# Mutating a minibinder against 5-formyltetrahydrofolate cyclo-ligase

The target was 5-formyltetrahydrofolate cyclo-ligase, an enzyme of folate metabolism, from *Corynebacterium bovis*.

Target sequence: MNAVNDRTAVDGRKADLRREVHAGRRTRGDDERLRRDRLIHHHLADRLARGVVPGAGPLPSRRTPPTVAAFCPLPGEPGGHDLPEVLRGLGARVVLPRVRAAGTPLEWYTYTGPEALTRGAYGIREPLATTPVDVSSEVDVVLVPALAVGADGARLGQGGGYYDRTLADRDGRGTVWAVVDHEEFLTDVPATPLDLRVDGVVTDRGVTTFAGRRHRGRAPHHH

Starting 92-residue minibinder: MSKKVLRAFQDYQIMVVPYALNGGELEDFKEATKEYREFLEEQLKNGVTDPKERKKVKQMLKIVKKIERDAGKDPKKFQKNFEKVEDIAYAD

Predicted structure:
Amino acid sequence: MNAVNDRTAVDGRKADLRREVHAGRRTRGDDERLRRDRLIHHHLADRLARGVVPGAGPLPSRRTPPTVAAFCPLPGEPGGHDLPEVLRGLGARVVLPRVRAAGTPLEWYTYTGPEALTRGAYGIREPLATTPVDVSSEVDVVLVPALAVGADGARLGQGGGYYDRTLADRDGRGTVWAVVDHEEFLTDVPATPLDLRVDGVVTDRGVTTFAGRRHRGRAPHHH
Amino acid sequence: MSKKVLRAFQDYQIMVVPYALNGGELEDFKEATKEYREFLEEQLKNGVTDPKERKKVKQMLKIVKKIERDAGKDPKKFQKNFEKVEDIAYAD
Repeated sequence: MNAVNDRTAVDGRKADLRREVHAGRRTRGDDERLRRDRLIHHHLADRLARGVVPGAGPLPSRRTPPTVAAFCPLPGEPGGHDLPEVLRGLGARVVLPRVRAAGTPLEWYTYTGPEALTRGAYGIREPLATTPVDVSSEVDVVLVPALAVGADGARLGQGGGYYDRTLADRDGRGTVWAVVDHEEFLTDVPATPLDLRVDGVVTDRGVTTFAGRRHRGRAPHHH
Repeated sequence: MSKKVLRAFQDYQIMVVPYALNGGELEDFKEATKEYREFLEEQLKNGVTDPKERKKVKQMLKIVKKIERDAGKDPKKFQKNFEKVEDIAYAD
């Protein structure tokens, strides 16, 4: 039967692409990583100043700053070590993920500055576990790490499924953007129906949004 | 620890930590661990000459071999051993 072979082939293509992306990232020097991260920060700053939703109209007279769910990039990941502090300095309310247990959704807590980060398992920085934030209802933008993003919004992550599980049941309030280097925004990325699909991608060359996904209604997700 | 050894540890961290936390593919975890073990062996053969640094690389290598042997068996033991390697990698 070919269904098992088809799933194995997708997994093989994913593994190959992950290795290729990691190899590319390893060849970029520290100066190049820093330059790209500064450009990513610039594009985020520009988009947040103009409003989160594409085509939302003029720079708003918003009374509350946007709430951004972000992440703590590991060394060599696009977005850079300072990503949470950069977002906070732009005036955003920043929330960051914390792993509660393997196989469970991520928990989210407000980032109040570098002293509110602790060293979690394996040296991953995590926020202090204060008051949980409901990412499904309280967040305007979710920035997610990725290895690659396809033109159709397919996201290739590290393979652990945390973001896929955490964001599976979102009811459309916020916008999900993946952060990658420009070479990692590809025509086609291997994906399954269980993989997270994003609303846009942020690279060192700008922000691209994928038209129609969140505005087509809810028909495909039936029980 | 030299920049080269530390950078290789950070590359290893990126490859294995998400899999360990998320239940990723055991074969990818094994491959990444094998690659780091081979890197450390190469450093002892042709890279690191300073006796203090050589001692740290030998300590790291011993633990990475344990991680490789025990792959997929005990997540708490992996975490404990990985953090020992991390502590050595970042030591002065």

The site on the target combined a basic helical face (Arg18, Arg19, His22, Arg26), nearby Asp30, a loop from Leu74 to Glu77, a stretch from Arg119 to Ile124 that included Tyr122, and a glycine-rich loop leading to Tyr162. All structures and binding outcomes here were computed, not measured.

## Trial 1

Following G24N, predicted binding was worse than for the starting sequence, which remained the working design. Gly24, in a binder loop, had only grazed target Gly159. The variant could not be placed confidently on the target, so its contacts offered no explanation.

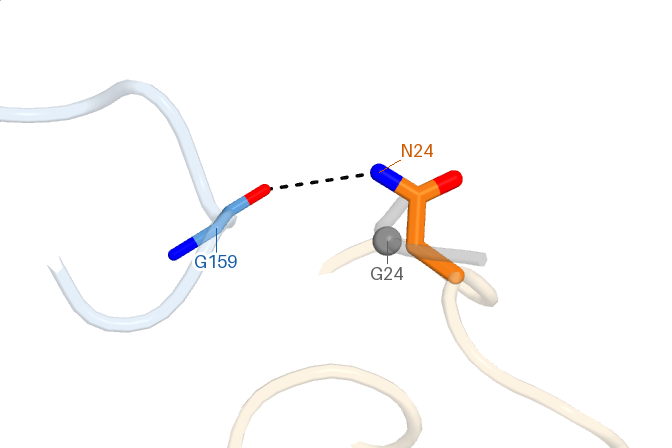
G24N near target Gly159, with the old residue in gray, the new one in orange and the target in blue. These views use one predicted model apiece and draw its polar contacts as dashes; the text follows the consensus of the predictions, so the two can differ.

## Trial 2

The K3R+N22G variant was set against the working design, and its predicted binding was superior. In binder helix 1, Lys3 had lacked a steady partner, whereas Arg3 formed a salt bridge with target Asp30. In the following loop, Asn22 had rested against target Gly160 and Tyr162, while Gly22 only brushed target Ala102 and Tyr162. This trial could not divide the credit, and both mutations were kept.

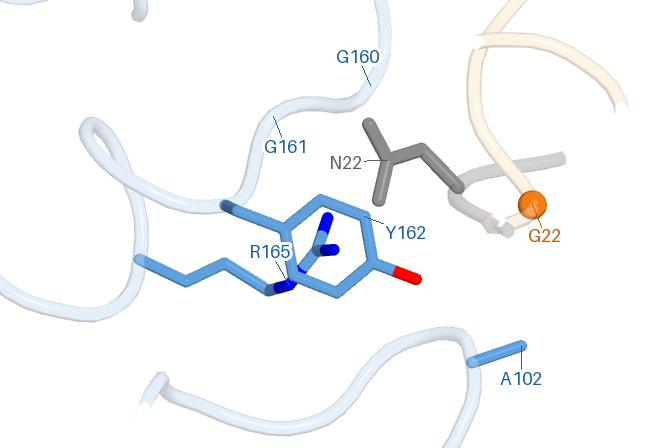
N22G with target Ala102, Gly160 and Tyr162.

## Trial 3

For D11E+Q79W, the computed binding outlook was strongly negative. Binder Asp11 in helix 1 had lain against target Arg26, and Gln79 in helix 4 against target Tyr122. Both replacements were larger and may have crowded the interface, but no reliable binding arrangement emerged to show this. The pair was dropped.

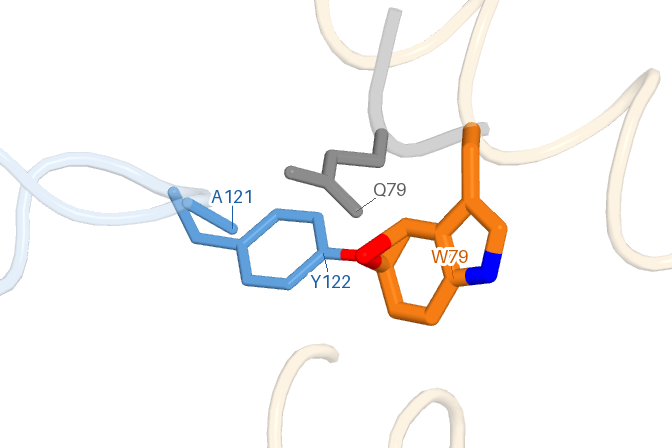
Q79W beside target Ala121 and Tyr122.

## Trial 4

After Q10E, the target was predicted to be bound better than by the working design. Glu10 in helix 1 sat against target Pro75, as glutamine had, and binder Asp28 gained packing with target Arg19. An added negative charge plausibly suited this arginine-rich site, although Glu10 itself formed no salt bridge. The mutation was carried forward.

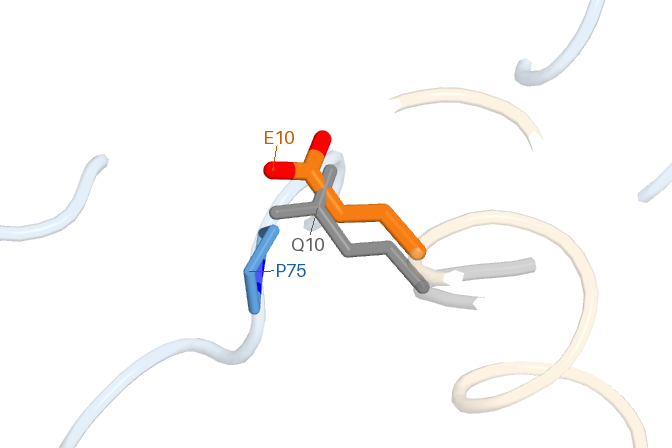
Q10E beside target Pro75.

## Trial 5

Compared with the working design, the G22N reversion was inferior in modelled binding. Either residue in this binder loop only skimmed target Gly159 and Gly160, so contacts did not explain the difference. The result suggested that glycine had contributed in trial 2, perhaps by easing the turn out of helix 1. Gly22 stayed.

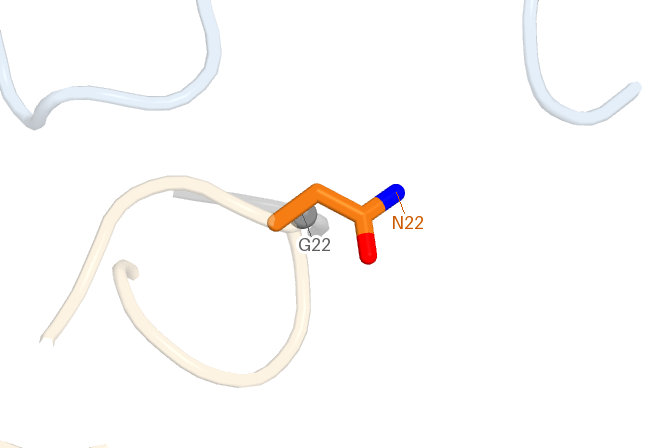
G22N in the binder, with no target residue near enough to be drawn.

## Trial 6

For P18D, the predicted binding outlook was strongly positive. Pro18 in helix 1 had leaned on target Gln158. Asp18 instead formed a salt bridge with target Arg18 and a hydrogen bond with target His22, packing against both. An acid probably complemented this basic patch, and removing proline may also have regularized the helix.

Binder Gln13 and Val16 gained contact with target Leu74 and Tyr122, respectively, and binder Leu21 formed a backbone hydrogen bond with target Gly160. Binder Val17 lost contact with target Tyr122, and binder Glu35 its salt bridge to target Arg26. P18D joined the working design.

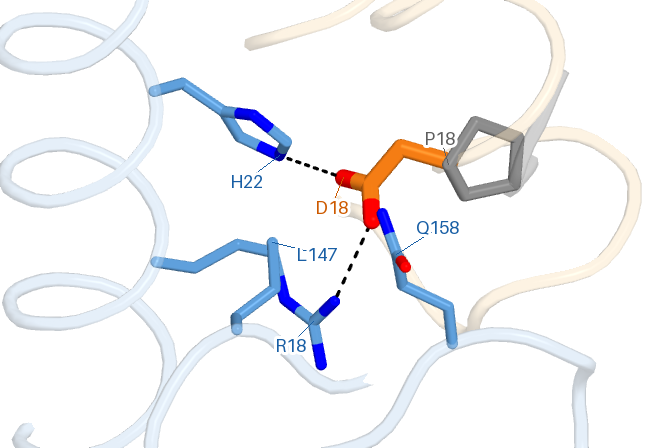
P18D among target Arg18, His22, Leu147 and Gln158.

## Trial 7

Following R3K+E86Y, the target was predicted to be bound about as well as before. Lys3 kept the salt bridge that arginine had made to target Asp30. In helix 4, Tyr86 lay against target Arg119 and Gly123 but gave up glutamate's salt bridge to that arginine. Binder Glu83 took up the pairing, possibly compensating. Neither mutation was kept.

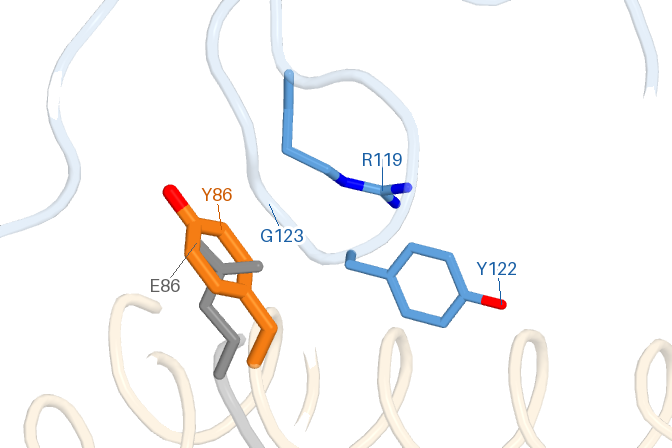
E86Y with target Arg119, Tyr122 and Gly123.

## Trial 8

The I14V variant was essentially indistinguishable from the working design in computed binding. Ile14 in helix 1 had touched target Leu74 and Gly76, while the shorter valine reached only the leucine. The glycine contact apparently mattered little. Ile14 was retained.

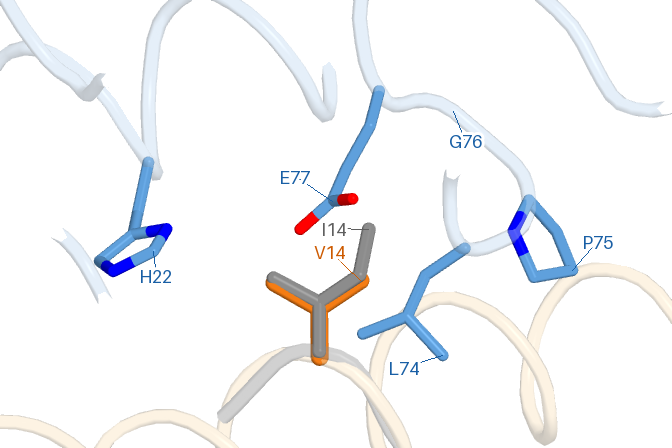
I14V near target His22 and the Leu74 to Glu77 loop.

## Trial 9

For G24Q, the modelled binding outlook was likely neutral. Binder Gly24 had been at the fringe of target Arg18, and glutamine made only glancing contact with that residue and target His22. A backbone hydrogen bond to the same arginine shifted from binder Gly22 to Gly23, suggesting that the loop adjusted without net benefit. The mutation was not adopted.

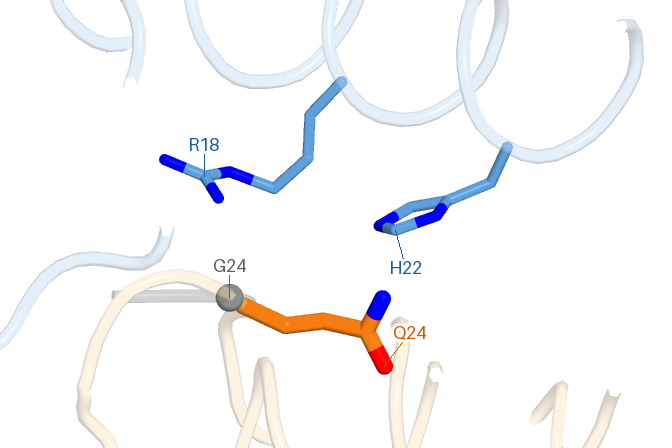
G24Q near target Arg18 and His22.

## Trial 10

After A20M+D28N, predicted binding was worse than for the working design. Met20 in helix 1 met target Tyr122, as alanine had. In helix 2, Asn28 replaced aspartate's salt bridge to target Arg19 with a hydrogen bond. Binder Asp18 also lost its salt bridge and hydrogen bond, and binder Leu21 its backbone bond to target Gly160. These polar losses were a plausible cause, though either mutation could have triggered them. Both were discarded.

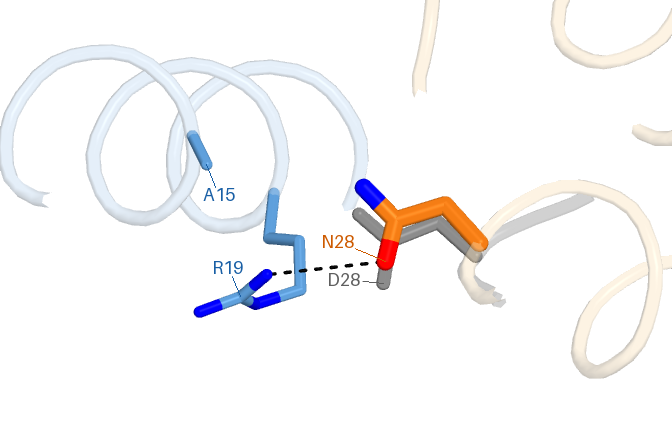
D28N with target Ala15 and Arg19.

## Trial 11

The V17F+G23W variant was set against the working design, and its predicted binding was far inferior. Val17 in helix 1 had nestled against target Leu74 and Ile124, while binder Gly23, in the loop, had lightly touched target Arg18. The variant had no dependable placement. One or both aromatic side chains may have been too bulky, and neither was kept.

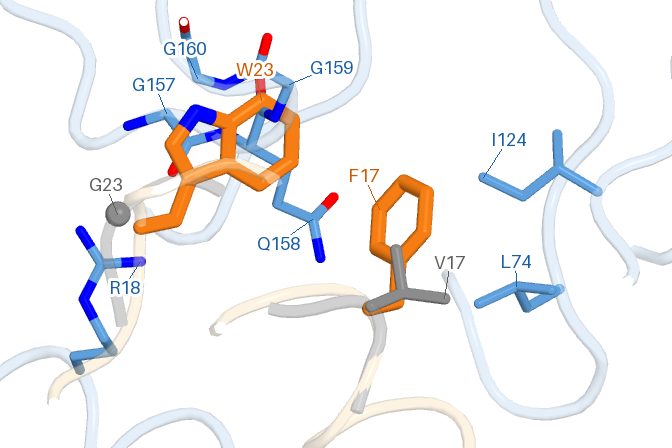
V17F+G23W laid onto the earlier design's pose, with target Arg18, Leu74, Ile124 and Gly157 to Gly160.

## Trial 12

For A20K+L21F, the computed binding outlook was likely neutral. At the end of helix 1, Lys20 preserved alanine's contact with target Tyr122. Phe21 kept leucine's interactions with target Tyr122 and Gly160, adding packing against target Ile124 and Tyr162 and a backbone hydrogen bond to target Gly159. There seemed to be room for a ring here, but the richer contacts brought the pair no clear gain. The working design was unchanged.

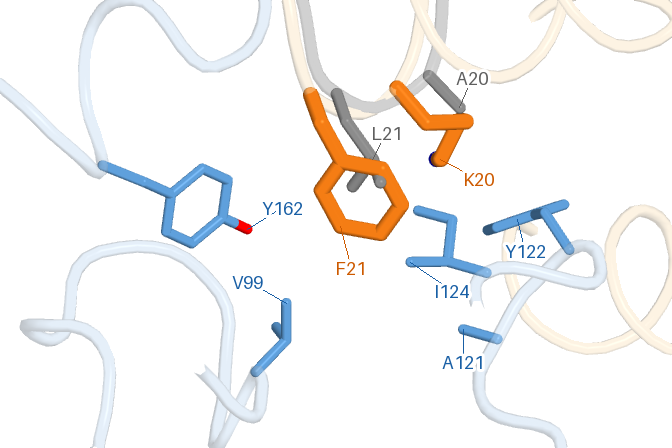
A20K+L21F with target Val99, Tyr122, Ile124 and Tyr162.

## Trial 13

Following Q79W alone, the target was predicted to be bound less well. Tryptophan in helix 4 met target Ala121 and Tyr122, as glutamine had, but binder Glu83 lost its hydrogen bond to that tyrosine's backbone. The large ring may have nudged the helix, which could also have contributed in trial 3. Gln79 stayed.

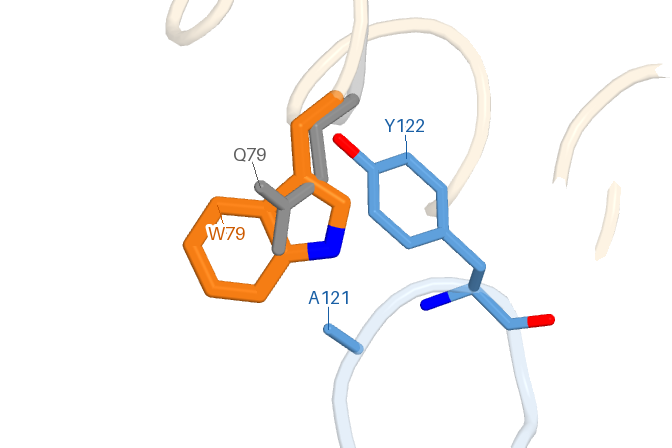
Q79W with target Ala121 and Tyr122.

## Trial 14

Compared with the working design, F78L+E86V was superior in modelled binding. In helix 4, Leu78 only grazed target Tyr122, where phenylalanine had packed. Val86 abandoned glutamate's salt bridge with target Arg119 and settled against target Gly123. Contact with target Ala121 passed from binder Gln79 to Glu83. Smaller side chains may have seated the helix better, though the contacts did not clearly explain the gain and neither mutation was tested alone. Both were carried forward.

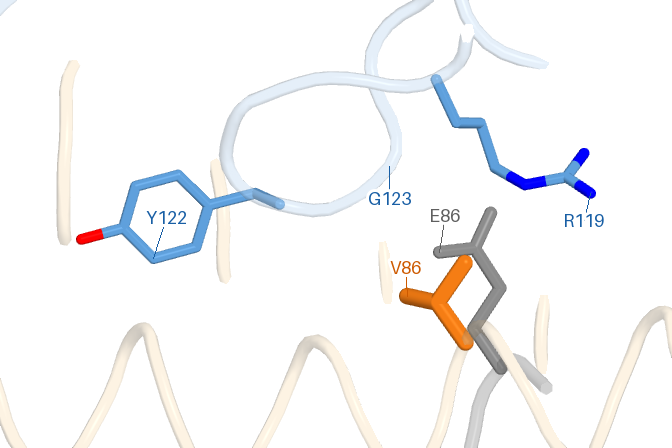
E86V with target Arg119, Tyr122 and Gly123.

## Trial 15

For R3Y+D18G, the predicted binding outlook was strongly negative. Tyr3 offered target Asp30 a hydrogen bond in place of a salt bridge. Gly18 lost aspartate's interactions with target Arg18 and His22, and only brushed target Gln158. Binder Arg7 and Gly22 also lost hydrogen bonds to the target. Removing charge pairs at both ends of helix 1 probably loosened it, consistent with trial 6. The pair was rejected.

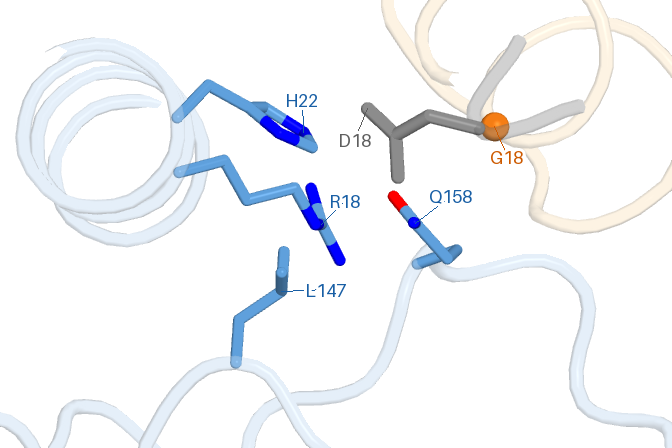
D18G among target Arg18, His22, Leu147 and Gln158.

## Trial 16

After V17M+A20I, computed binding was far worse than for the working design. Met17 kept valine's partners, target Leu74, Tyr122 and Ile124, and Ile20 kept alanine's contact with the tyrosine. However, binder Gln13, Ile14 and Val16 lost packing against target Leu74, Gly76 and Tyr122, respectively. The added bulk may have propped helix 1 away from the surface. Neither mutation was retained.

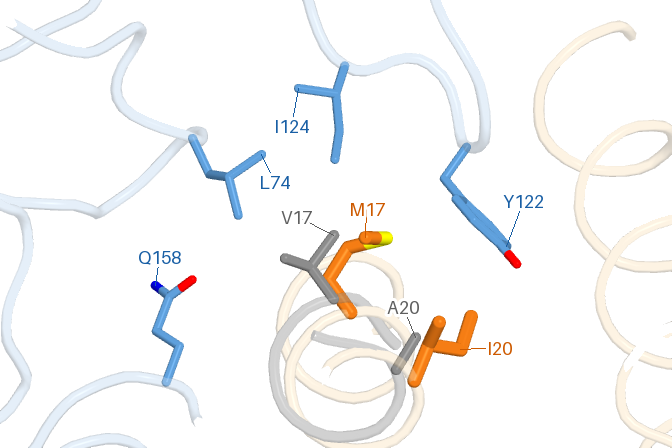
V17M+A20I with target Leu74, Tyr122, Ile124 and Gln158.

## Trial 17

The I14L+D28F variant was about level with the working design in predicted binding. Leu14 matched isoleucine's contacts with target Leu74, Gly76 and Glu77. Phe28 in helix 2 lost aspartate's salt bridge but spread across target Arg18, Arg19 and His22. New salt bridges from binder Glu31 and Glu35 to target Arg19 and Arg26, respectively, may have helped offset the loss. The pair was not adopted.

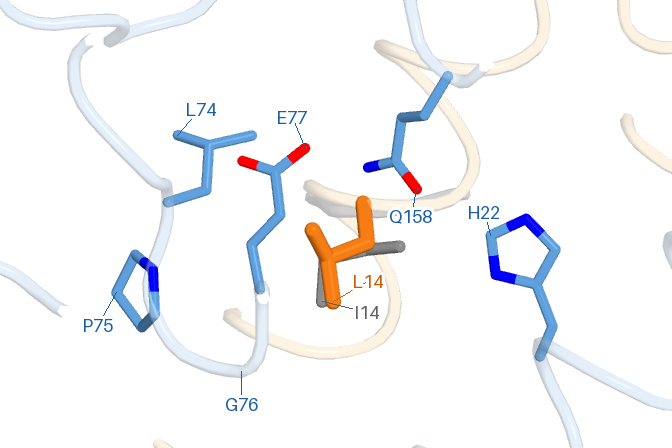
I14L near target His22, Gln158 and the Leu74 to Glu77 loop.

## The resulting design

The best design came from trial 14 and carried K3R+Q10E+P18D+N22G+F78L+E86V. It was predicted to bind far better than the start, and its interface was modelled with confidence.

Final sequence: MSRKVLRAFEDYQIMVVDYALGGGELEDFKEATKEYREFLEEQLKNGVTDPKERKKVKQMLKIVKKIERDAGKDPKKLQKNFEKVVDIAYAD

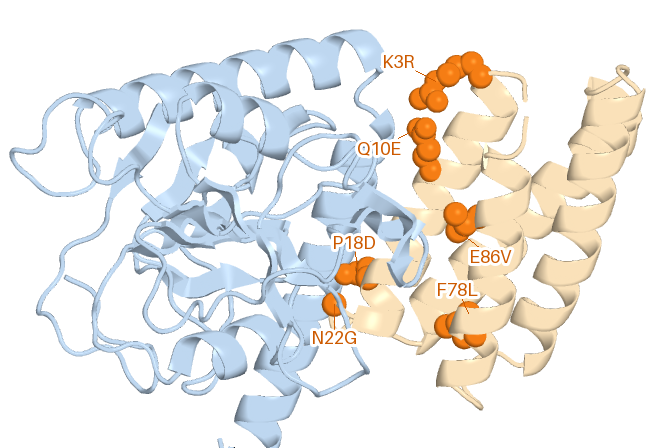
The whole final complex, with the target in pale blue, the binder in pale orange and side chains that differ from the start as orange spheres.

## What the target wants from a binder

The predictions favored charge complementarity along binder helix 1. The clearest case was Asp18, facing target Arg18 and His22. Glutamate also helped at binder position 10. Binder Arg3 and Arg7 paired with target Asp30, and lysine appeared workable at position 3. In helix 2, binder Asp28 paired with target Arg19, although phenylalanine was tolerated in a variant where another acid took over.

Against target Leu74, Tyr122 and Ile124, the predictions favored compact nonpolar residues, notably binder Val17 and Ala20. Binder position 14 accepted isoleucine, valine or leucine, and position 21 leucine or phenylalanine. Glycine was preferred to asparagine at loop positions 22 and 24. Helix 4 did best with Leu78 and Val86 together, while its Gln79, Phe82 and Glu83 engaged target Tyr122.

The predictions argued against tryptophan at binder position 79 and against removing the charges at positions 3 and 18 together. Bulk at position 17 also looked best avoided: both variants that enlarged it fared far worse, although each carried a second mutation.